Interviewer: The target is phenol hydroxylase from Hyphomicrobiales, possibly one domain of it: MHHANYPHQFDKEQPSHAFSIPREGELAKLFQQAFPEGYFDETHKEWRIDWDHTQFPDQGQRIEAFATAHDLEVLHRY

The starting nanobody, with each chain numbered sequentially, is: QVQLQESGGGLVQAGGSLRLSCAASGSLSSFNAMGWYRQAPGKQREFVAISNSVSTNYAGSVKGRFTISRDNAKNTVYLQMNSLEPEDTAVYYCNVRDGGDRYWGQGTQVTVSA

In silico complex, binder last:
């Protein structure tokens, strides 16, 4: 079985959500606790979560809860 | 740039255990995530487990039976699979996310016989 069917689709211009949080610090640690699938975008200096509700069905709930708990704006990236 | 090599797959009877390994070669930042996905014949690839430096997450179907762990010195992630069921039969793929880059392994077959 070849895995090539998925990597290209996952890597190409997926919608994502972001929070304007510094790369390090307490809030960054809390983000990483809430989103093991998240990553830091060095270009825009923000933590991002690629949208994938089929693989992570609770992702929207976690994003909303995190934004509310920390008084953050959810940024939408294309 | 980064290459992933899975190992540890095989044939096992139901109730048994296997431990998968995935070693990353090349340079990874300290803010990477490593995980496992699987694909059974005729089905879509599904999430199994993921770990970053802080936390982990599991698919509901494997929670309590599978444990993900990491050896950061070796850039290696492991999946300990206990209480295996025939429904766990699939090709298991390692995945690494490092910033905007995603890397996939070639897969290792796990077959659980009744």
């Amino acid at each position: 079985m070849h895995h090539a069917n998925y990597p290209h689709q996952f890597d190409k211009e997926q919608p994502s959500h972001a929070f304007s949080i510094p790369r390090e610090g307490e809030l960054a640690k809390l983000f990483q606790q809430a989103f093991p699938e998240g990553y830091f975008d060095e270009t825009h200096k923000e933590w991002r979560i690629d949208w994938d509700h089929t693989q992570f069905p609770d992702q929207g709930q976690r994003i909303e809860a995190f934004a509310t708990a920390h008084d953050l704006e959810v940024l939408h990236r294309y | 740039q980064v290459q992933l090599q899975e190992s540890g797959g095989g044939l096992v009877q139901a109730g048994g255990s296997l431990r998968l390994s995935c070693a990353a070669s090349g340079s990874l930042s300290s803010f990477n995530a490593m995980g496992w996905y699987r694909q059974a014949p005729g089905k879509q690839r599904e999430f199994v487990a993921i770990s970053n430096s802080v936390s982990t997450n599991y698919a509901g179907s494997v929670k309590g039976r599978f444990t993900i762990s990491r050896d950061n010195a070796k850039n290696t992630v492991y999946l300990q699979m206990n209480s295996l069921e025939p429904e766990d039969t699939a090709v298991y793929y390692c995945n690494v996310r490092d910033g905007g880059d995603r890397y996939w392994g070639q897969g290792t077959q796990v077959t659980v016989s009744a």

Designer: Every structure and every effect on binding here is a computational prediction, not a measurement.

Interviewer: Is S55M, in the binder's CDR2, affinity-enhancing, affinity-reducing or neutral?

Designer: Strongly affinity-reducing, by prediction. The serine hydrogen-bonds to the backbone of target Q32 and Q33 and rests against Q33. Methionine is longer and has no hydroxyl, which may be why the variant has no reliable pose. The serine stays.

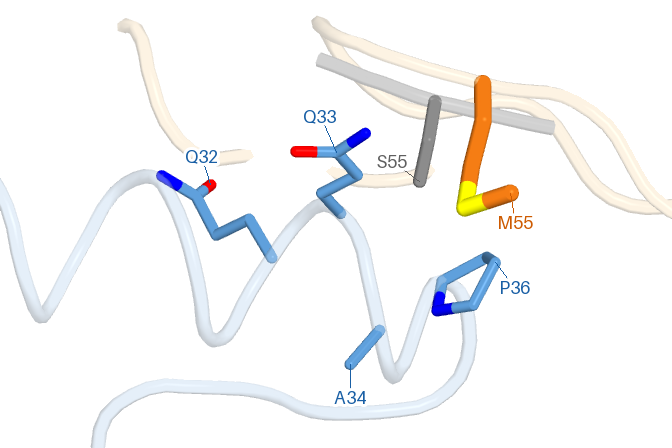
S55M near target Q32, Q33 and P36, with the old side chain gray, the new one orange and target residues blue. Only one of the repeated predictions is pictured each time, with dashes for its possible hydrogen bonds; only those that persist from model to model count as bonds in the text.

Interviewer: Which way does binding move with G100R, in CDR3?

Designer: Sharply upward, in the model. Glycine only grazes target Y39, whereas arginine lies against target D41 and forms a salt bridge with it. Binder F31 also gains contact with target W47. These gains seem to outweigh the nearby positive charge of target R48, and this becomes the working design.

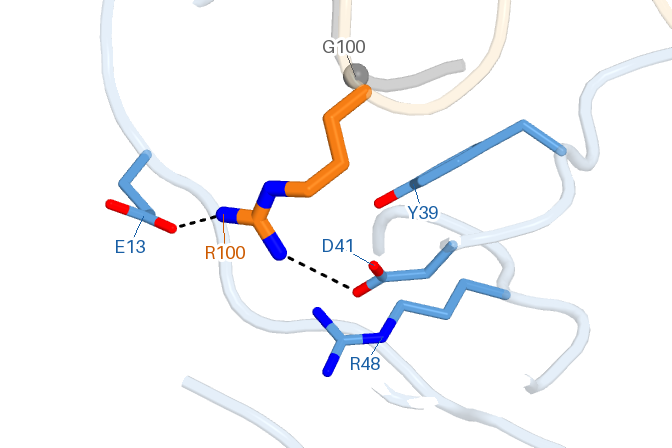
G100R with target Y39, D41 and R48.

Interviewer: Suppose R97Y goes into CDR3. Gain, loss or no real change?

Designer: A large predicted loss. Arginine sits against target Y39 and makes a salt bridge with target D50. Tyrosine trades that charge for a rigid ring, and the complex can no longer be placed with confidence.

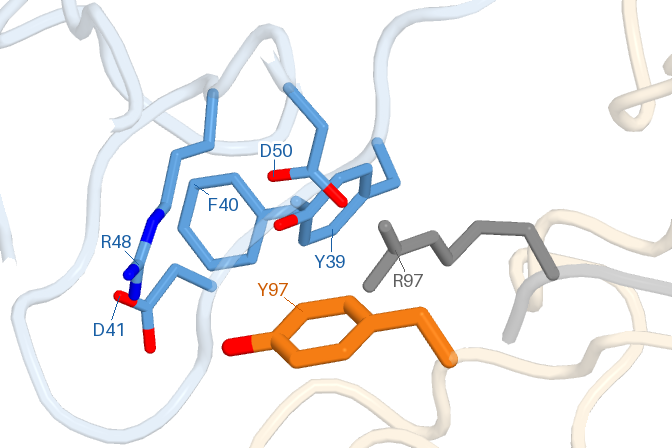
R97Y with target Y39, R48 and D50.

Interviewer: Does N52I, in CDR2, enhance binding?

Designer: No, it is predicted to reduce binding severely. Asparagine hydrogen-bonds to the backbone of target Q32 and touches target P36. No dependable pose emerges with isoleucine, perhaps because its branched, nonpolar side chain cannot supply that bond.

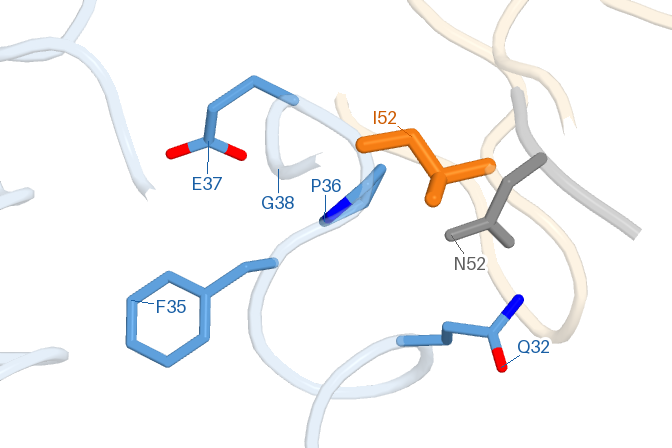
N52I laid onto the earlier design's pose, with target Q32, F35 and P36.

Interviewer: Does R97K make the binder less effective?

Designer: Yes, far less, in the prediction. Lysine keeps the positive charge, yet the binding arrangement becomes uncertain. Charge alone is apparently insufficient: arginine's flat guanidinium group may be what lets it meet both target Y39 and D50.

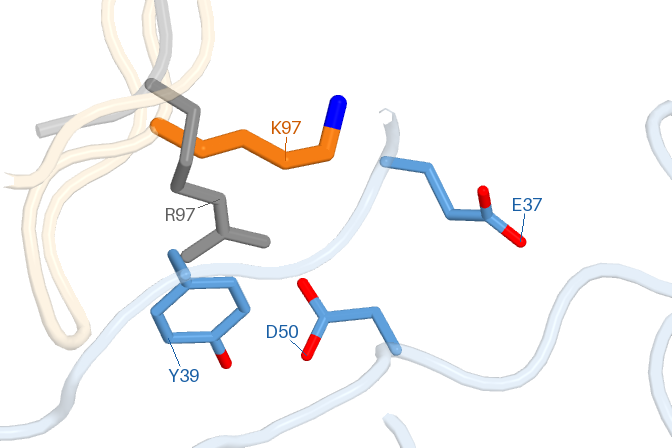
R97K with target E37, Y39 and D50.

Interviewer: Briefly, what is the expected effect of S55I?

Designer: It is expected to diminish binding greatly. Like methionine, isoleucine removes the hydroxyl that bonds to the backbone of target Q32 and Q33, and yields no convincing pose. This spot against the helix probably needs something small and polar.

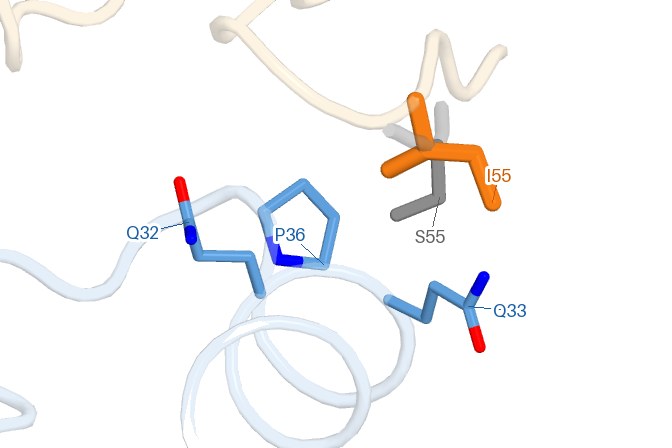
S55I with target Q32, Q33 and P36.

Interviewer: How would you classify N57K, in CDR2?

Designer: As affinity-enhancing, by prediction. Asparagine touches only target P36. Lysine keeps that contact, reaches target F56 and R62, and forms a salt bridge with target D58. Its reach and charge could both help, despite the like charge on R62. The working design is now N57K/G100R.

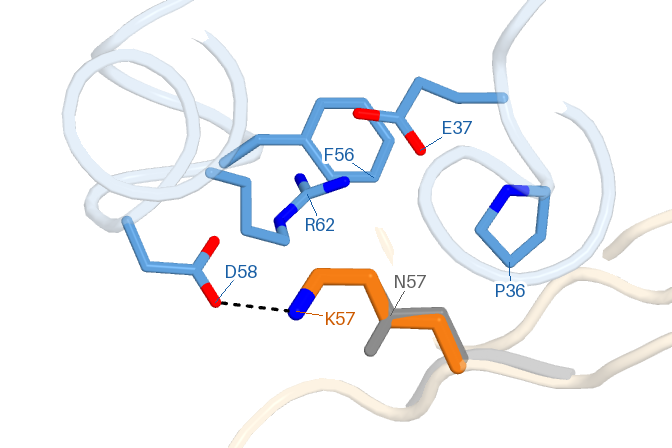
N57K with target P36, F56, D58 and R62.

Interviewer: In which direction does R97Q take binding?

Designer: Downward: modelled binding deteriorates. Glutamine still lies against target Y39 and adds hydrogen bonds to the backbone of target E37 and G38, but these apparently cannot replace the salt bridge to D50. Elsewhere, binder N52 gains packing with target P36, while binder R100 and W104 lose theirs with target D41 and F10, respectively.

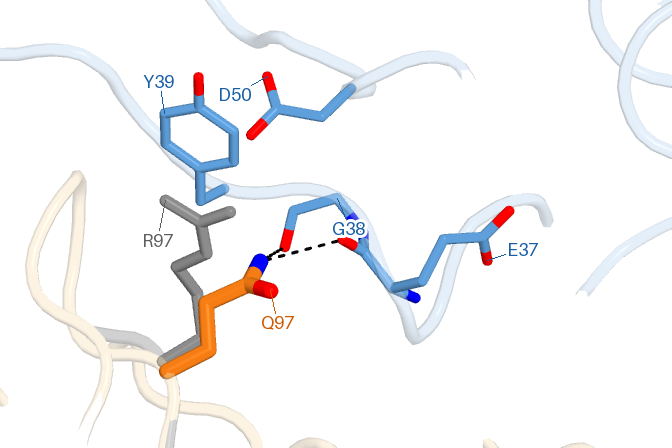
R97Q with target E37, G38, Y39 and D50.

Interviewer: Say this round brings K57L. Gain, loss or no real change?

Designer: No real change is predicted. Leucine keeps the contacts with target P36 and F56, giving up both the D58 salt bridge and the approach to positively charged R62. That suggests packing matters more here than charge, or that lysine's attraction and repulsion roughly cancel. Lysine stays.

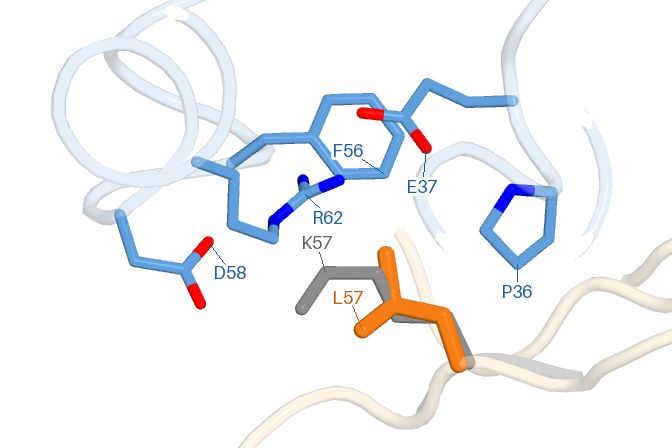
K57L with target P36, F56, D58 and R62.

Interviewer: Does Y103F, in CDR3, enhance binding?

Designer: No, computed binding is essentially unaltered. Neither ring holds a steady contact with the target in this round, so the hydroxyl probably contributes little. The working design keeps tyrosine.

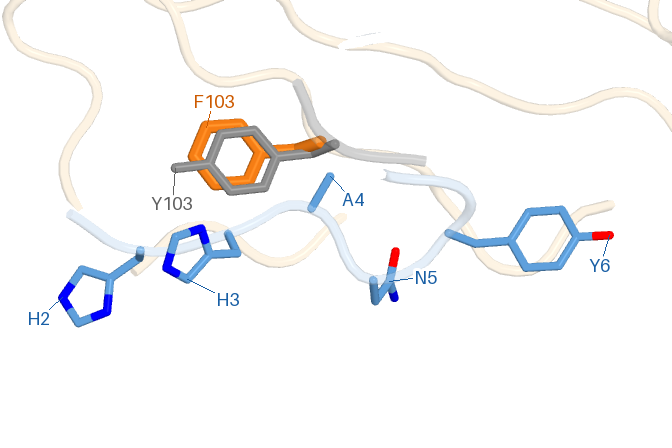
Y103F with target H3, A4, N5 and Y6.

Interviewer: Does G99V, in the same loop, make the binder less effective?

Designer: No, it is predicted to be about equally effective. Glycine brushes target Y39 and F40, while valine meets target D41 and the pose shifts. Binder F31 gains packing and a backbone hydrogen bond with target F40, and binder A33 reaches target E37, but binder R100 loses its packing against D41. The exchanges appear to balance, and glycine remains.

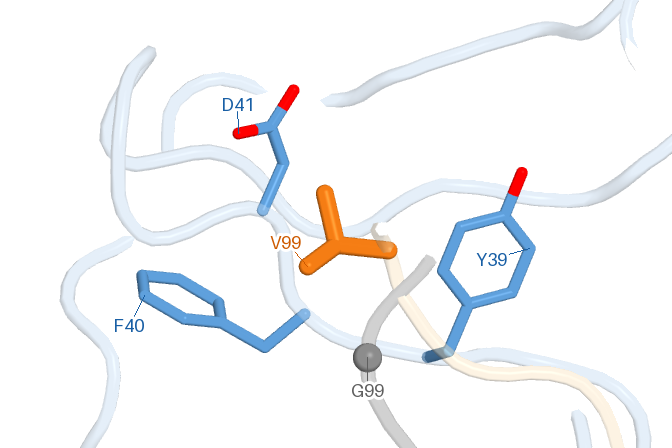
G99V with target Y39, F40 and D41.

Interviewer: What effect is expected from R102Y, also in CDR3?

Designer: It is expected to weaken binding greatly. In the working design, this arginine has no stable target contact. Tyrosine touches target H3, makes a backbone hydrogen bond with A4 and hydrogen-bonds to D50. However, binder R97 loses its hold on target Y39 and D50, and binder W104 leaves target F10. The new contacts seem to displace more valuable ones.

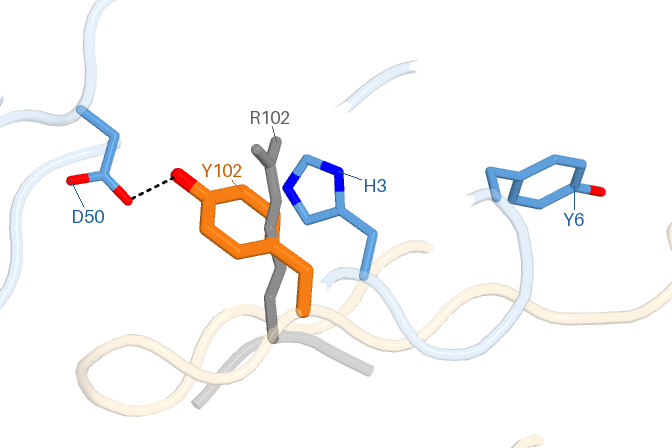
R102Y with target H3, Y6 and D50.

Interviewer: Is I50Y, in CDR2, enhancing, reducing or neutral?

Designer: Strongly affinity-reducing, in the model. Both side chains rest on target P36 and E37, and the only contact lost is between binder W104 and target F10. Tyrosine may be too bulky, but the contacts do not explain so large a drop.

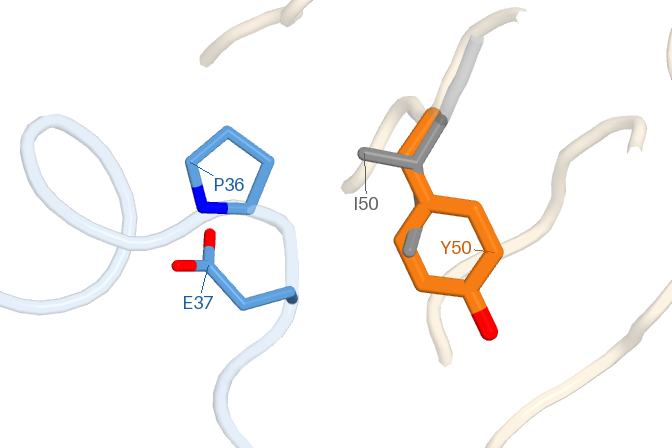
I50Y with target P36 and E37.

Interviewer: Which way does binding go with R97I?

Designer: Downward, by prediction. Isoleucine lies against target E37 and Y39 but cannot pair with D50. The pose shifts, separating binder K57 from target P36 and binder W104 from target F10. Nonpolar packing seems no substitute for arginine, which stays.

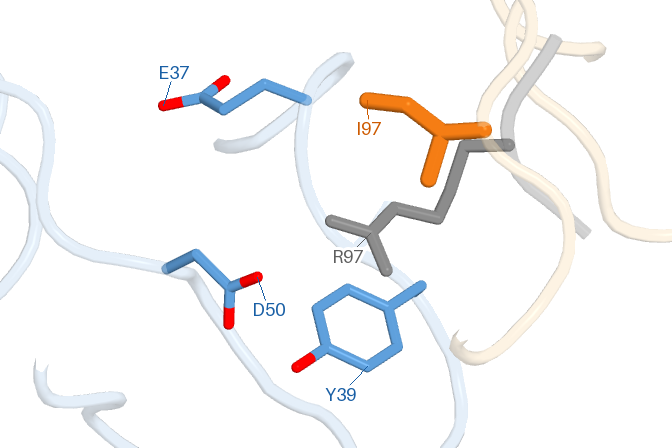
R97I with target E37, Y39 and D50.

Interviewer: Suppose F31D goes into CDR1. Gain, loss or no real change?

Designer: A predicted gain. Phenylalanine leans on target R23, E24 and W47. Aspartate keeps the W47 contact and forms a salt bridge with R23, which also gains a hydrogen bond from binder S29. Pairing with that arginine appears better than covering it with a ring. F31D joins the working design.

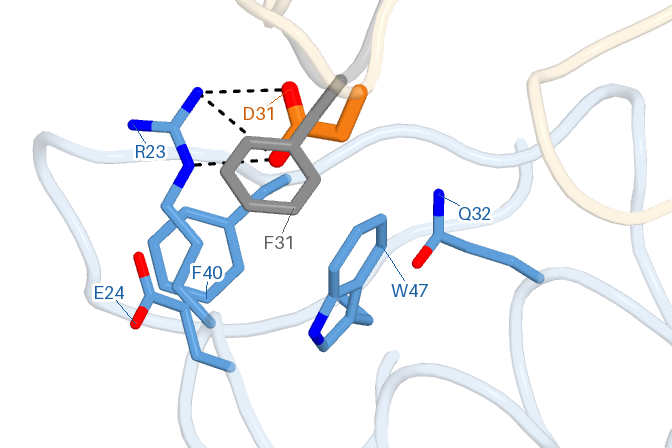
F31D with target R23, E24 and W47.

Interviewer: Does R102H enhance binding?

Designer: No, predicted binding falls steeply. Arginine only skims target P7, while histidine settles against target Y6 and F10. Binder N52 gains contact with target P36, but binder K57 loses it, binder S29 loses its bond to target R23, and binder R97 leaves target Y39. As with tyrosine, the cost may come from disturbing other contacts, so arginine stays.

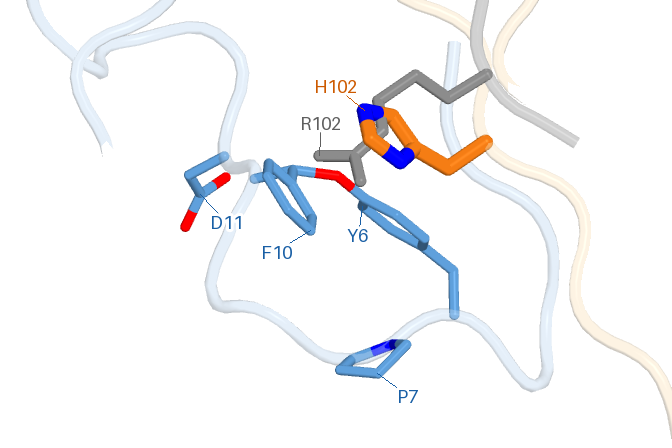
R102H with target Y6, P7 and F10.

Interviewer: Which design comes out best overall?

Designer: F31D/N57K/G100R, which has a confidently modelled interface and is predicted to bind far better than the starting nanobody. Its sequence is: QVQLQESGGGLVQAGGSLRLSCAASGSLSSDNAMGWYRQAPGKQREFVAISNSVSTKYAGSVKGRFTISRDNAKNTVYLQMNSLEPEDTAVYYCNVRDGRDRYWGQGTQVTVSA

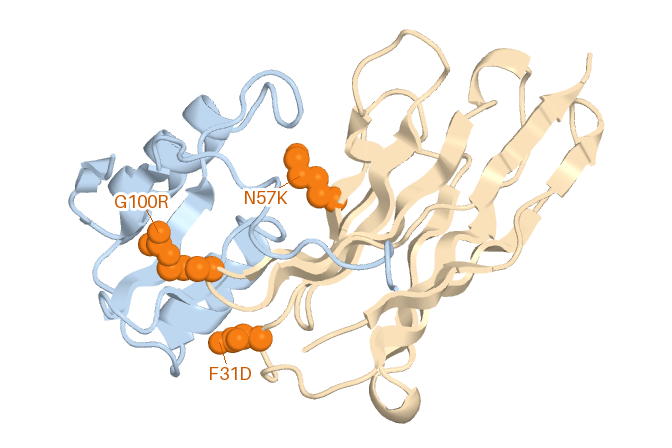
The whole final complex, with the target pale blue, the binder pale orange and the side chains of F31D/N57K/G100R as orange spheres.

Interviewer: What does this target want from a binder?

Designer: The predictions favor charges matched to their local partners: binder D31 with target R23, binder R100 with target D41, and binder R97 with target D50, alongside Y39. Position 97 appears to need arginine itself, since tyrosine, lysine, glutamine and isoleucine all fare worse.

In CDR2, they favor small polar side chains at N52 and S55, bonding to the target backbone at Q32 and Q33, and isoleucine over tyrosine at 50, against target P36 and E37. Binder position 57 suits a side chain that reaches both target P36 and F56, with lysine and leucine about equal.

They disfavor hydrophobic replacements at binder positions 52 and 55, and tyrosine or histidine in place of binder R102. That arginine hardly touches the target in the final design, so a lack of contacts does not make a position safe to change.